The target, a PilT domain protein from Pseudomonadota: MSGKYLVDTHILLWVLNADSRLSDHHRDIFLAGREVIISAVSVAEIAIKKSIGKVTLTGDVVDILRSNGIPILGINELHAARLEHLPLHHRDPFDRLLVAQAQIEGLTLVTADRQFSSYDVALV

The starting binder, a nanobody: EVQLVESGGGVVQPGGSLRLSCAASGFSISSAALYWYRQAAGIERELIASIAIAGLKYYVDSVKGRFTISRDNSENTMYLQMNSLRAEDTGLYYCTATEGRPVSPDDTESYTYWGQGTLVTVSS

In silico complex, binder last:
């Protein structure tokens, strides 16, 4: 998975909702020729937030990702087991799973959250 | 003042083509997520196509392969190219634009602008 980008949940939502916090650099990562991956963890986080009214999103996120050829990375036992050994910089289990996936799969994590710099993971 | 003005609707035979335009003023479409909706008589509006600020496109199954959404940021205009038109495509077509603003560290507030609609009639 070297050279591929794992995009965090907030970045995906900012792209889809046109949030002004999305930087030009992160926007350009989605342009043609970039290898972008979305985690099933992010799909789950979005689904939960929609079900409790915390996020509004037009259209279905899975359909959008598939229509654009963006692979959805499933959670496996190596990802889950890595959680036991992660330093406790985040309390959010979704964020911790994203870090674990990025480490196990050798992905660069795309995020605006400075707390991710505390982990041994490539960031942009 | 923010405005979206649709144009290009009309009467066309089955199998024909139309190109709808959505001209925006008062904001830049480069900062917005853009959508086309259609409304047939007696039916709720339905989303048919979208294009996010990072170029991610989505189409509902009924138009996939026949309709193409695009935008021209220099003309501040979105388009919908409609090919292989069918009687079931008859309806009022609306464009929308959504901009997102941060309201707290974790939340986005969406602002959606609507056009007035352009009528497409597919009849022999």
């Amino acid at each position: 998975m070297s050279g591929k980008y794992l995009v965090d949940t907030h970045i995906l939502l900012w792209v889809l909702n046109a949030d002004s916090r999305l930087s030009d650099h992160h926007r350009d990562i989605f342009l043609a020729g970039r290898e972008v991956i979305i985690s099933a963890v992010s799909v789950a986080e979005i689904a939960i937030k929609k079900s409790i009214g915390k996020v509004t999103l037009t259209g279905d996120v899975v359909d959008i990702l598939r229509s654009n050829g963006i692979p959805i990375l499933g959670i496996n036992e190596l990802h889950a087991a890595r959680l036991e050994h992660l330093p406790l910089h985040h309390r959010d289990p979704f964020d911790r799973l994203l870090v674990a996936q990025a480490q196990i799969e050798g992905l660069t994590l795309v995020t605006a959250d400075r707390q991710f710099s505390s982990y041994d993971v490539a960031l942009v | 003042e923010v405005q979206l003005v649709e144009s290009g609707g009309g009467v066309v035979q089955p199998g024909g083509s139309l190109r709808l335009s959505c001209a925006a003023s008062g904001f830049s479409i480069s900062s917005a997520a853009l959508y086309w909706y259609r409304q047939a008589a007696g039916i709720e509006r339905e989303l048919i196509a979208s294009i996010a600020i990072a170029g991610l496109k989505y189409y509902v199954d009924s138009v996939k392969g026949r309709f193409t959404i695009s935008r021209d940021n220099s003309e501040n205009t979105m388009y919908l190219q409609m090919n292989s038109l069918r009687a079931e495509d008859t309806g009022l077509y609306y464009c929308t634009a959504t901009e997102g603003r941060p309201v707290s560290p974790d939340d986005t507030e969406s602002y959606t602008y609507w056009g007035q609609g352009t009528l497409v009639t597919v009849s022999s």

The site combined target helix residues, including V15, L16, F30, I64 and N68, with the loop from A18 to L22. The nanobody's CDR2 lay against the largely hydrophobic part, while CDR3 hydrogen-bonded to the loop, mostly through its backbone. Numbering is sequential along each chain, not by an antibody scheme.

All structures and binding effects here, however plausible, were computed rather than measured. Each design was built on the best so far, called the baseline.

The Y58K/V103G variant was predicted to bind far worse than the starting nanobody. Y58 had rested against target I64, whereas V103 had no lasting contact. Losing the aromatic ring may have mattered, but the variant could not be placed reliably enough to tell.

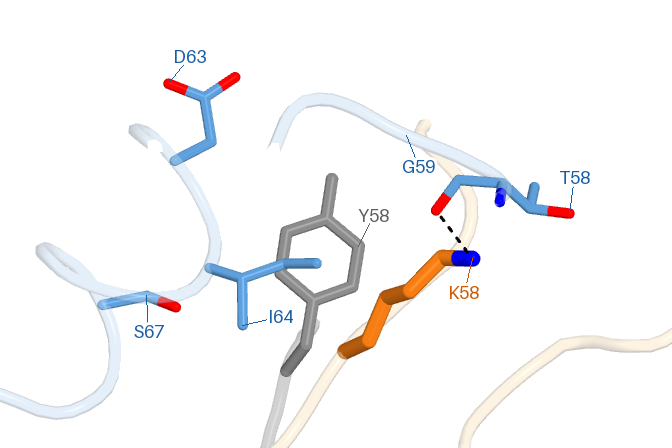
Y58K near target D63, I64 and S67, with the old side chain gray, the new one orange and target residues blue. Throughout, dashed lines are the polar contacts of just the one model drawn; a bond that most other predictions lack is treated as absent in the text.

Given I53D/G100W/P102N, the design was expected to roughly equal the baseline, which stayed. D53 kept the isoleucine's neighbours and added a salt bridge to target R27 and a backbone bond to V15. W100 met target N17 and T56 but gave up glycine's backbone bonds to A18 and S20, while N102 stayed against R21. Gains and losses may have cancelled.

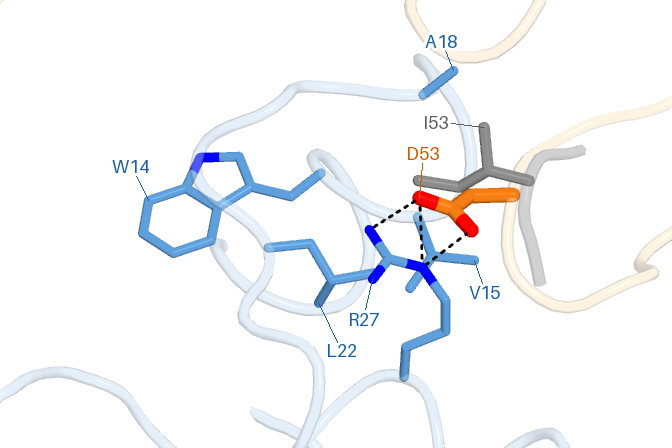
I53D beside target V15, A18, L22 and R27.

Modelled with the target, A52S/I53L appeared a stronger binder and became the baseline. S52 settled against target V15, which alanine had only grazed, and L53 kept target A18 and L22 while leaving V15. The pair may have fitted this hydrophobic patch better, though neither replacement was tested alone.

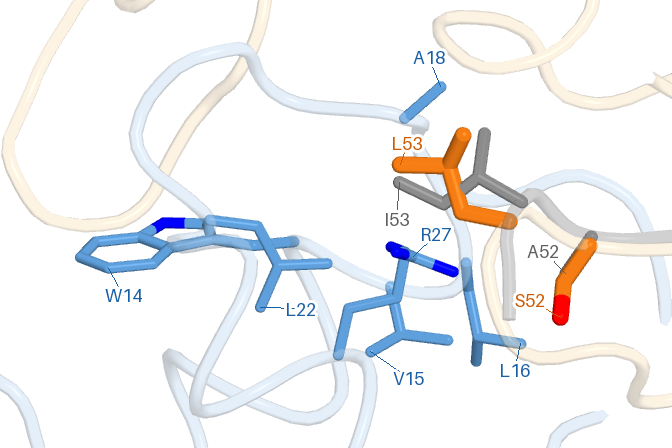
A52S and I53L near target V15, L16, A18 and L22.

Following L53Q/S104Q, predicted binding was weaker. Q53 hydrogen-bonded to target R27 and the W14 backbone, and Q104 preserved the backbone bond to target R21. The new bonds perhaps failed to repay the cost of stripping water from an amide.

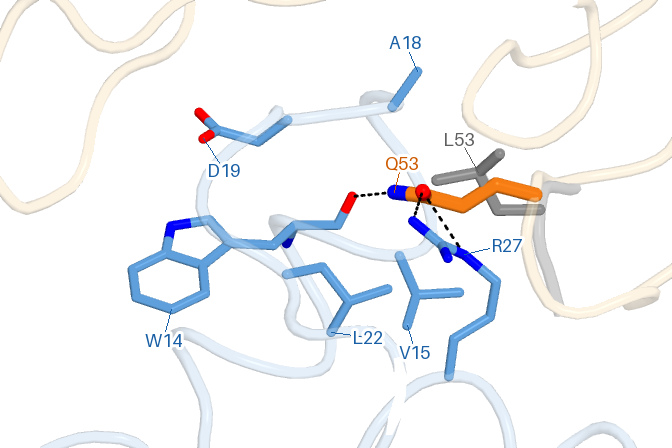
L53Q among target W14, V15, L22 and R27.

The S31K/A33Y/L56G variant greatly underperformed the baseline in predicted binding. L56 had nestled among target F30, N68 and I70, where glycine offered no side chain. The nanobody adopted another pose, with Y33 against target N68, suggesting that a lost anchor, added CDR1 bulk or both had displaced it.

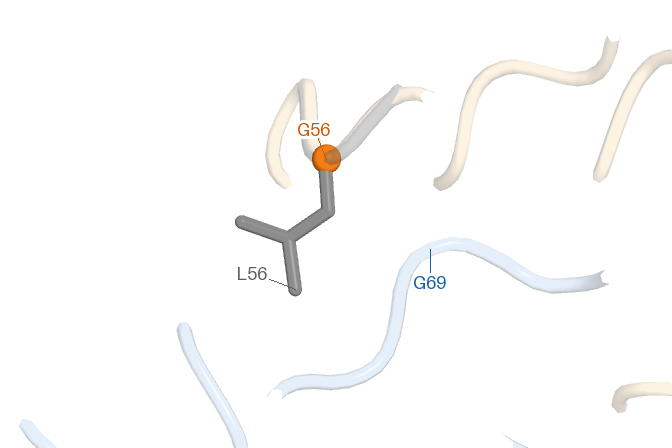
L56G near target G69, with the old binder laid onto the new pose.

With Y35D/G55V/G100N, the design was expected to fall far short of the baseline. D35 lost tyrosine's contact with target T58, and V55 remained peripheral. N100 still bonded to target A18 and S20, but the pose shifted and binder P102 and S104 let go of target R21.

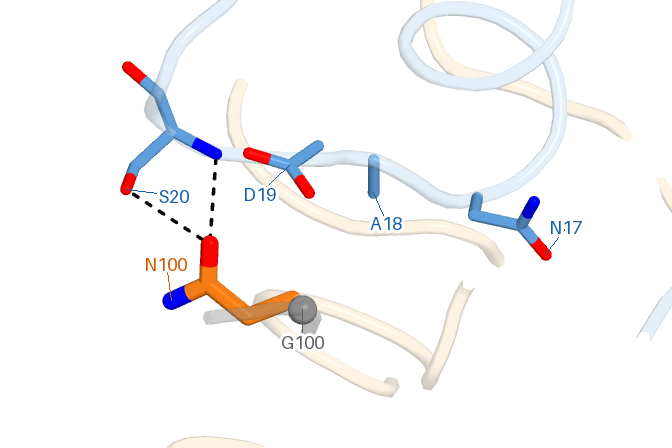
G100N beside target N17, A18, D19 and S20.

In the modelled complex, L56R/T98V/P105I looked a much weaker binder. No dependable pose emerged. Arginine put a charge where leucine had met target F30 and I70, and isoleucine removed a proline that may have shaped CDR3 for its backbone bond to target H10. Either could have been costly.

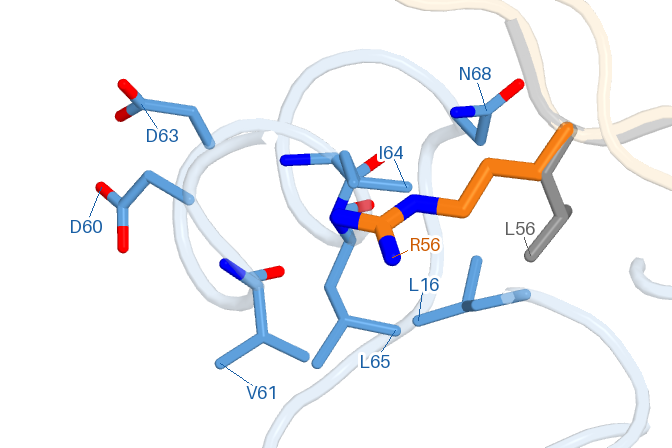
L56R laid onto the earlier design's pose, near target L16, I64 and N68.

After L53N/G100D, the nanobody was predicted to bind far less tightly. Its placement was uncertain, leaving the new contacts unknown. Asparagine removed hydrophobic surface that had faced target A18 and L22, and aspartate may have strained the glycine turn or repelled target D19.

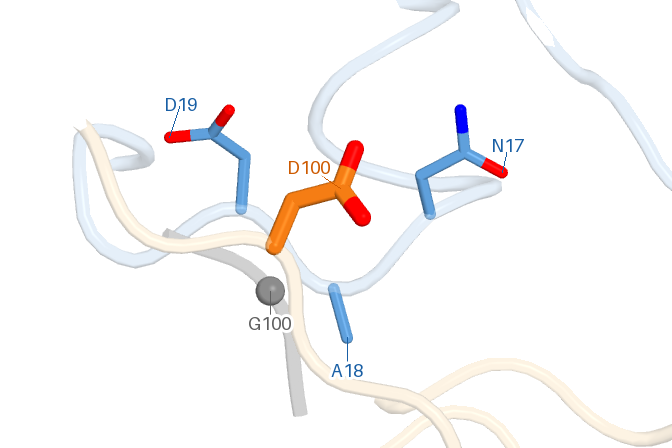
G100D near target N17, A18 and D19.

The D107E/S110L variant outperformed the baseline in predicted binding and replaced it. E107 kept aspartate's contacts with target R21 and K54. L110 reached target N17 and T56, where serine had made no stable contact, and binder G100 gained a backbone bond to N17. The added surface suggests a role for leucine, although no design isolated it.

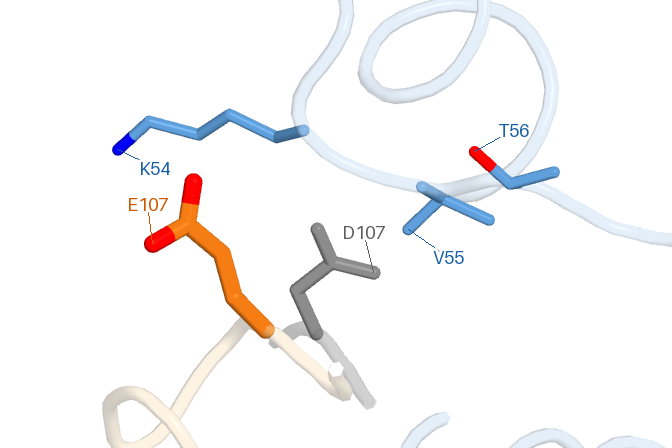
D107E beside target K54, V55 and T56.

Given L56Y/E99K/T108H, binding was expected to fall below the baseline. Y56 retained leucine's partners and K99 stayed marginal, but H108 traded threonine's hold on target D19 for a hydrogen bond to N17. CDR2 also lost contacts with target V15 and L22, so the cost may have been spread across both loops.

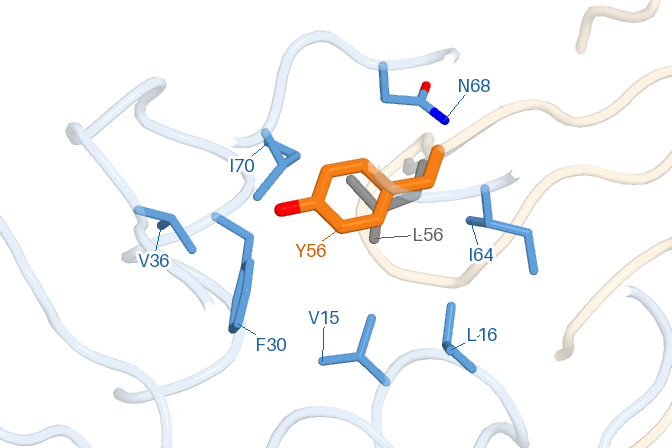
L56Y among target V15, F30, N68 and I70.

Modelled in complex, A32G/S52F/Y58D seemed a stronger binder and was carried forward. F52 spanned target L16 and I64, a hydrophobic surface suited to an aromatic ring, where serine had met V15 and L16. D58 kept target I64 and hydrogen-bonded to S67, while G32 remained at the edge. Binder L53 also gained a backbone bond to target V15, suggesting a better-seated CDR2.

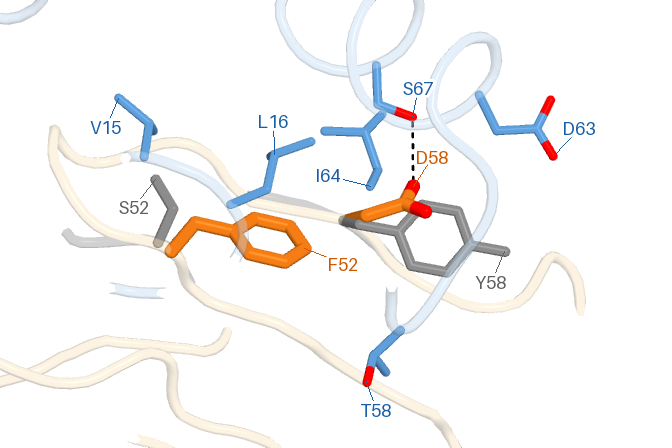
S52F and Y58D near target L16, I64 and S67.

Following L53M/K57H, computed binding weakened. H57 preserved the backbone bond to target N68, but M53 lost both leucine's packing and its backbone bond with target V15. Methionine is also hydrophobic, so its unbranched, flexible shape may have been the difficulty.

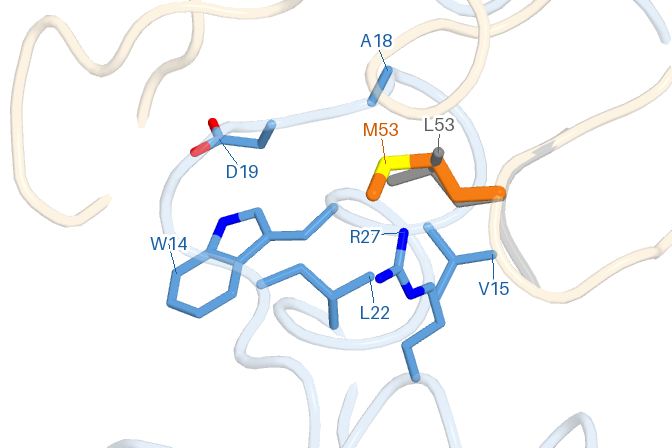
L53M beside target V15, A18, L22 and R27.

The F52L/T108N variant was predicted to underperform the baseline. L52 still touched target L16 and I64, though with a smaller side chain, and binder L53 lost its bond to target V15. N108 left target D19 and R21 for the backbones of K54 and T56. Either rearrangement could explain the decline.

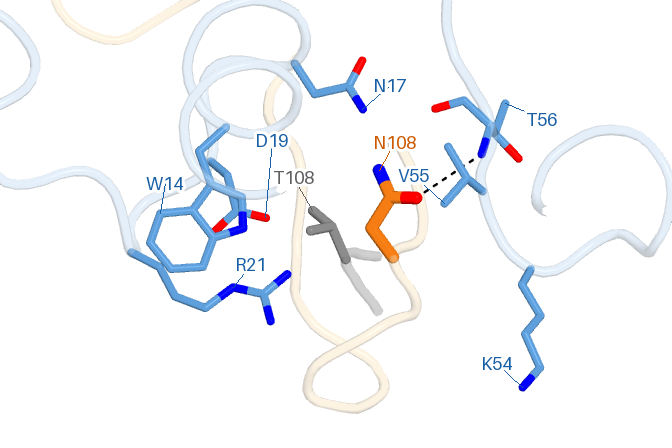
T108N among target D19, R21, K54 and T56.

With K57I/L110R, the design was expected to trail the baseline by a wide margin. The nanobody bound in another orientation: position 57 moved from target N68 to R27, and position 110 from target N17 and T56 to G69. A long, charged arginine may not have fitted leucine's place.

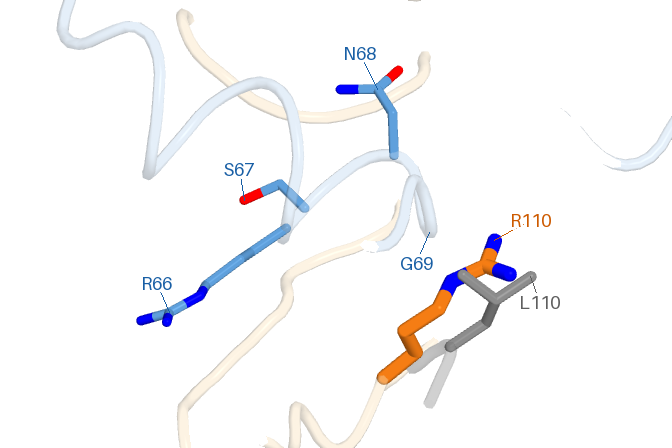
L110R near target N68 and G69, with the old binder laid onto the new pose.

As modelled, G100R/D106G appeared a weaker binder. R100 kept glycine's backbone bonds but brought a positive charge close to target R21, which lost its contacts with binder P102, S104 and P105. G106 also gave up aspartate's hydrogen bond to target H10. Repulsion and the missing bond were both plausible causes.

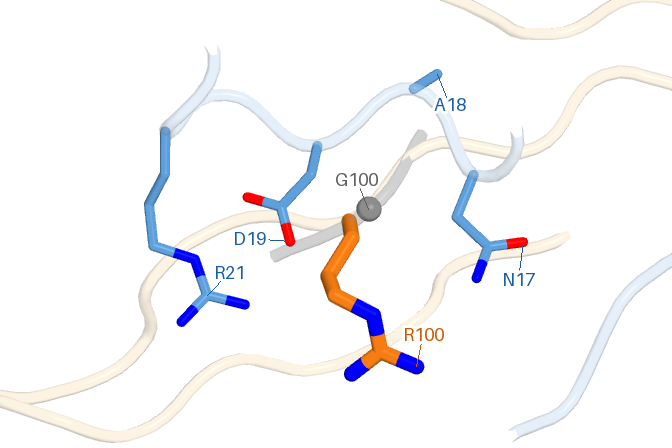
G100R near target N17, D19 and R21.

After G32A/K57I/E107G, the nanobody was predicted to bind about as tightly as the baseline, which was retained. A32 only brushed target A18, while I57 and G107 kept their bonds to target N68 and R21. Those bonds used the binder's backbone, which probably explains the tolerance. This also pointed to L110R as the likelier liability in K57I/L110R.

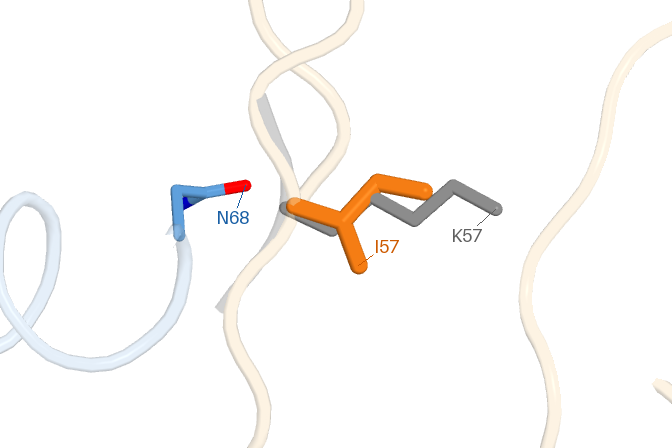
K57I beside target N68.

The L53M/T108D variant fell far below the baseline in predicted binding. M53 again lost target V15. D108 formed a salt bridge with target R21 but sat near the negatively charged D19, to which threonine had hydrogen-bonded. The drop exceeded that of L53M/K57H, suggesting that repulsion outweighed the salt bridge.

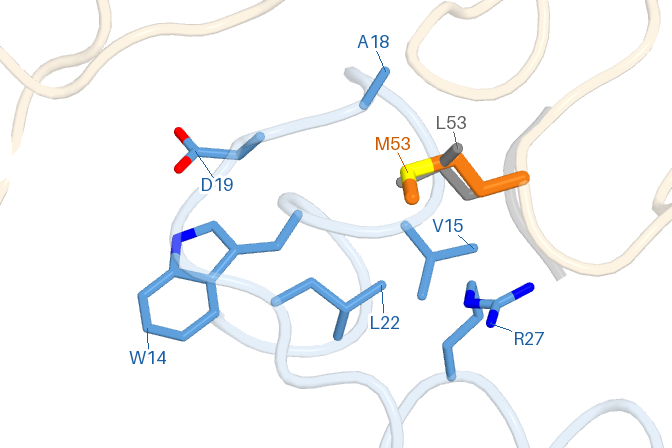
L53M among target W14, V15, A18 and L22.

Given L56H/E99Y, the design was expected to bind much more weakly than the baseline. L56 had lain against target V15, N68 and I70, while E99 had only skimmed target N17 and A18. Histidine's polarity or tyrosine's bulk may have interfered, but there was no trustworthy pose to show how.

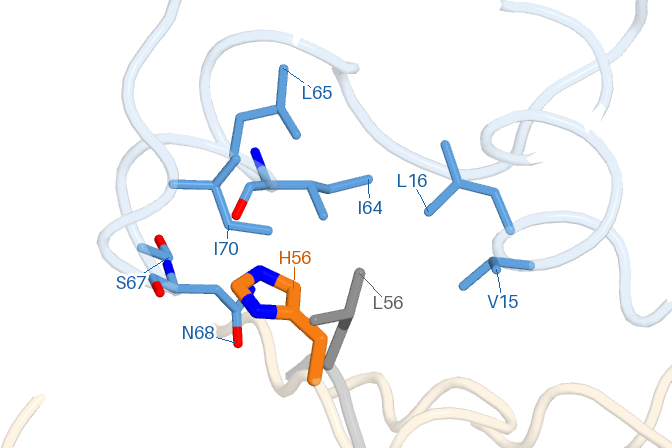
L56H laid onto the earlier design's pose, near target V15, N68 and I70.

The best design overall carried A32G/A52F/I53L/Y58D/D107E/S110L relative to the start. It was predicted to bind far better than the original nanobody, through a confidently modelled interface.

Its sequence: EVQLVESGGGVVQPGGSLRLSCAASGFSISSGALYWYRQAAGIERELIASIFLAGLKDYVDSVKGRFTISRDNSENTMYLQMNSLRAEDTGLYYCTATEGRPVSPDETELYTYWGQGTLVTVSS

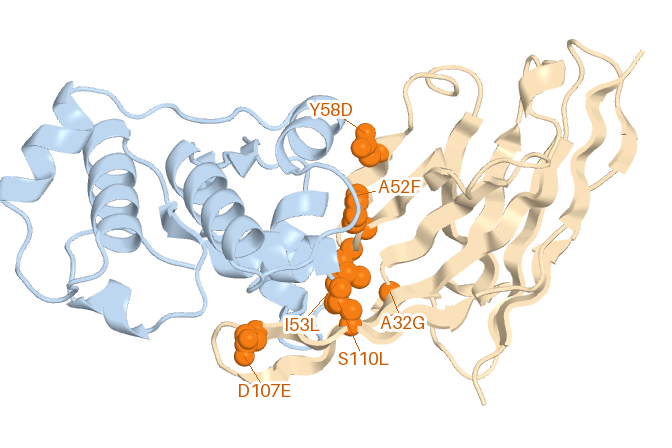
The whole final complex, with the target pale blue, the binder pale orange and side chains that differ from the start as orange spheres.

Taken together, the predictions favored a hydrophobic CDR2: an aromatic F52 across target L16 and I64, a branched L53 against target V15, A18 and L22, and L56 beside target V15, N68 and I70. At the rim, they favored a residue at binder position 58 that could touch target I64 and hydrogen-bond to S67. In CDR3, they favored G100 lying close along the target loop's backbone, D106 bonded to target H10, a small, neutral T108 between target D19 and R21, and L110 covering target N17 and T56. Binder positions 57 and 107 bonded through the backbone and tolerated quite different side chains.

Predicted binding was poorer in designs that replaced L56, put methionine or an amide at 53, or introduced charge at 100, 108 or 110. Because replacements always came in groups, each of these preferences remains an inference.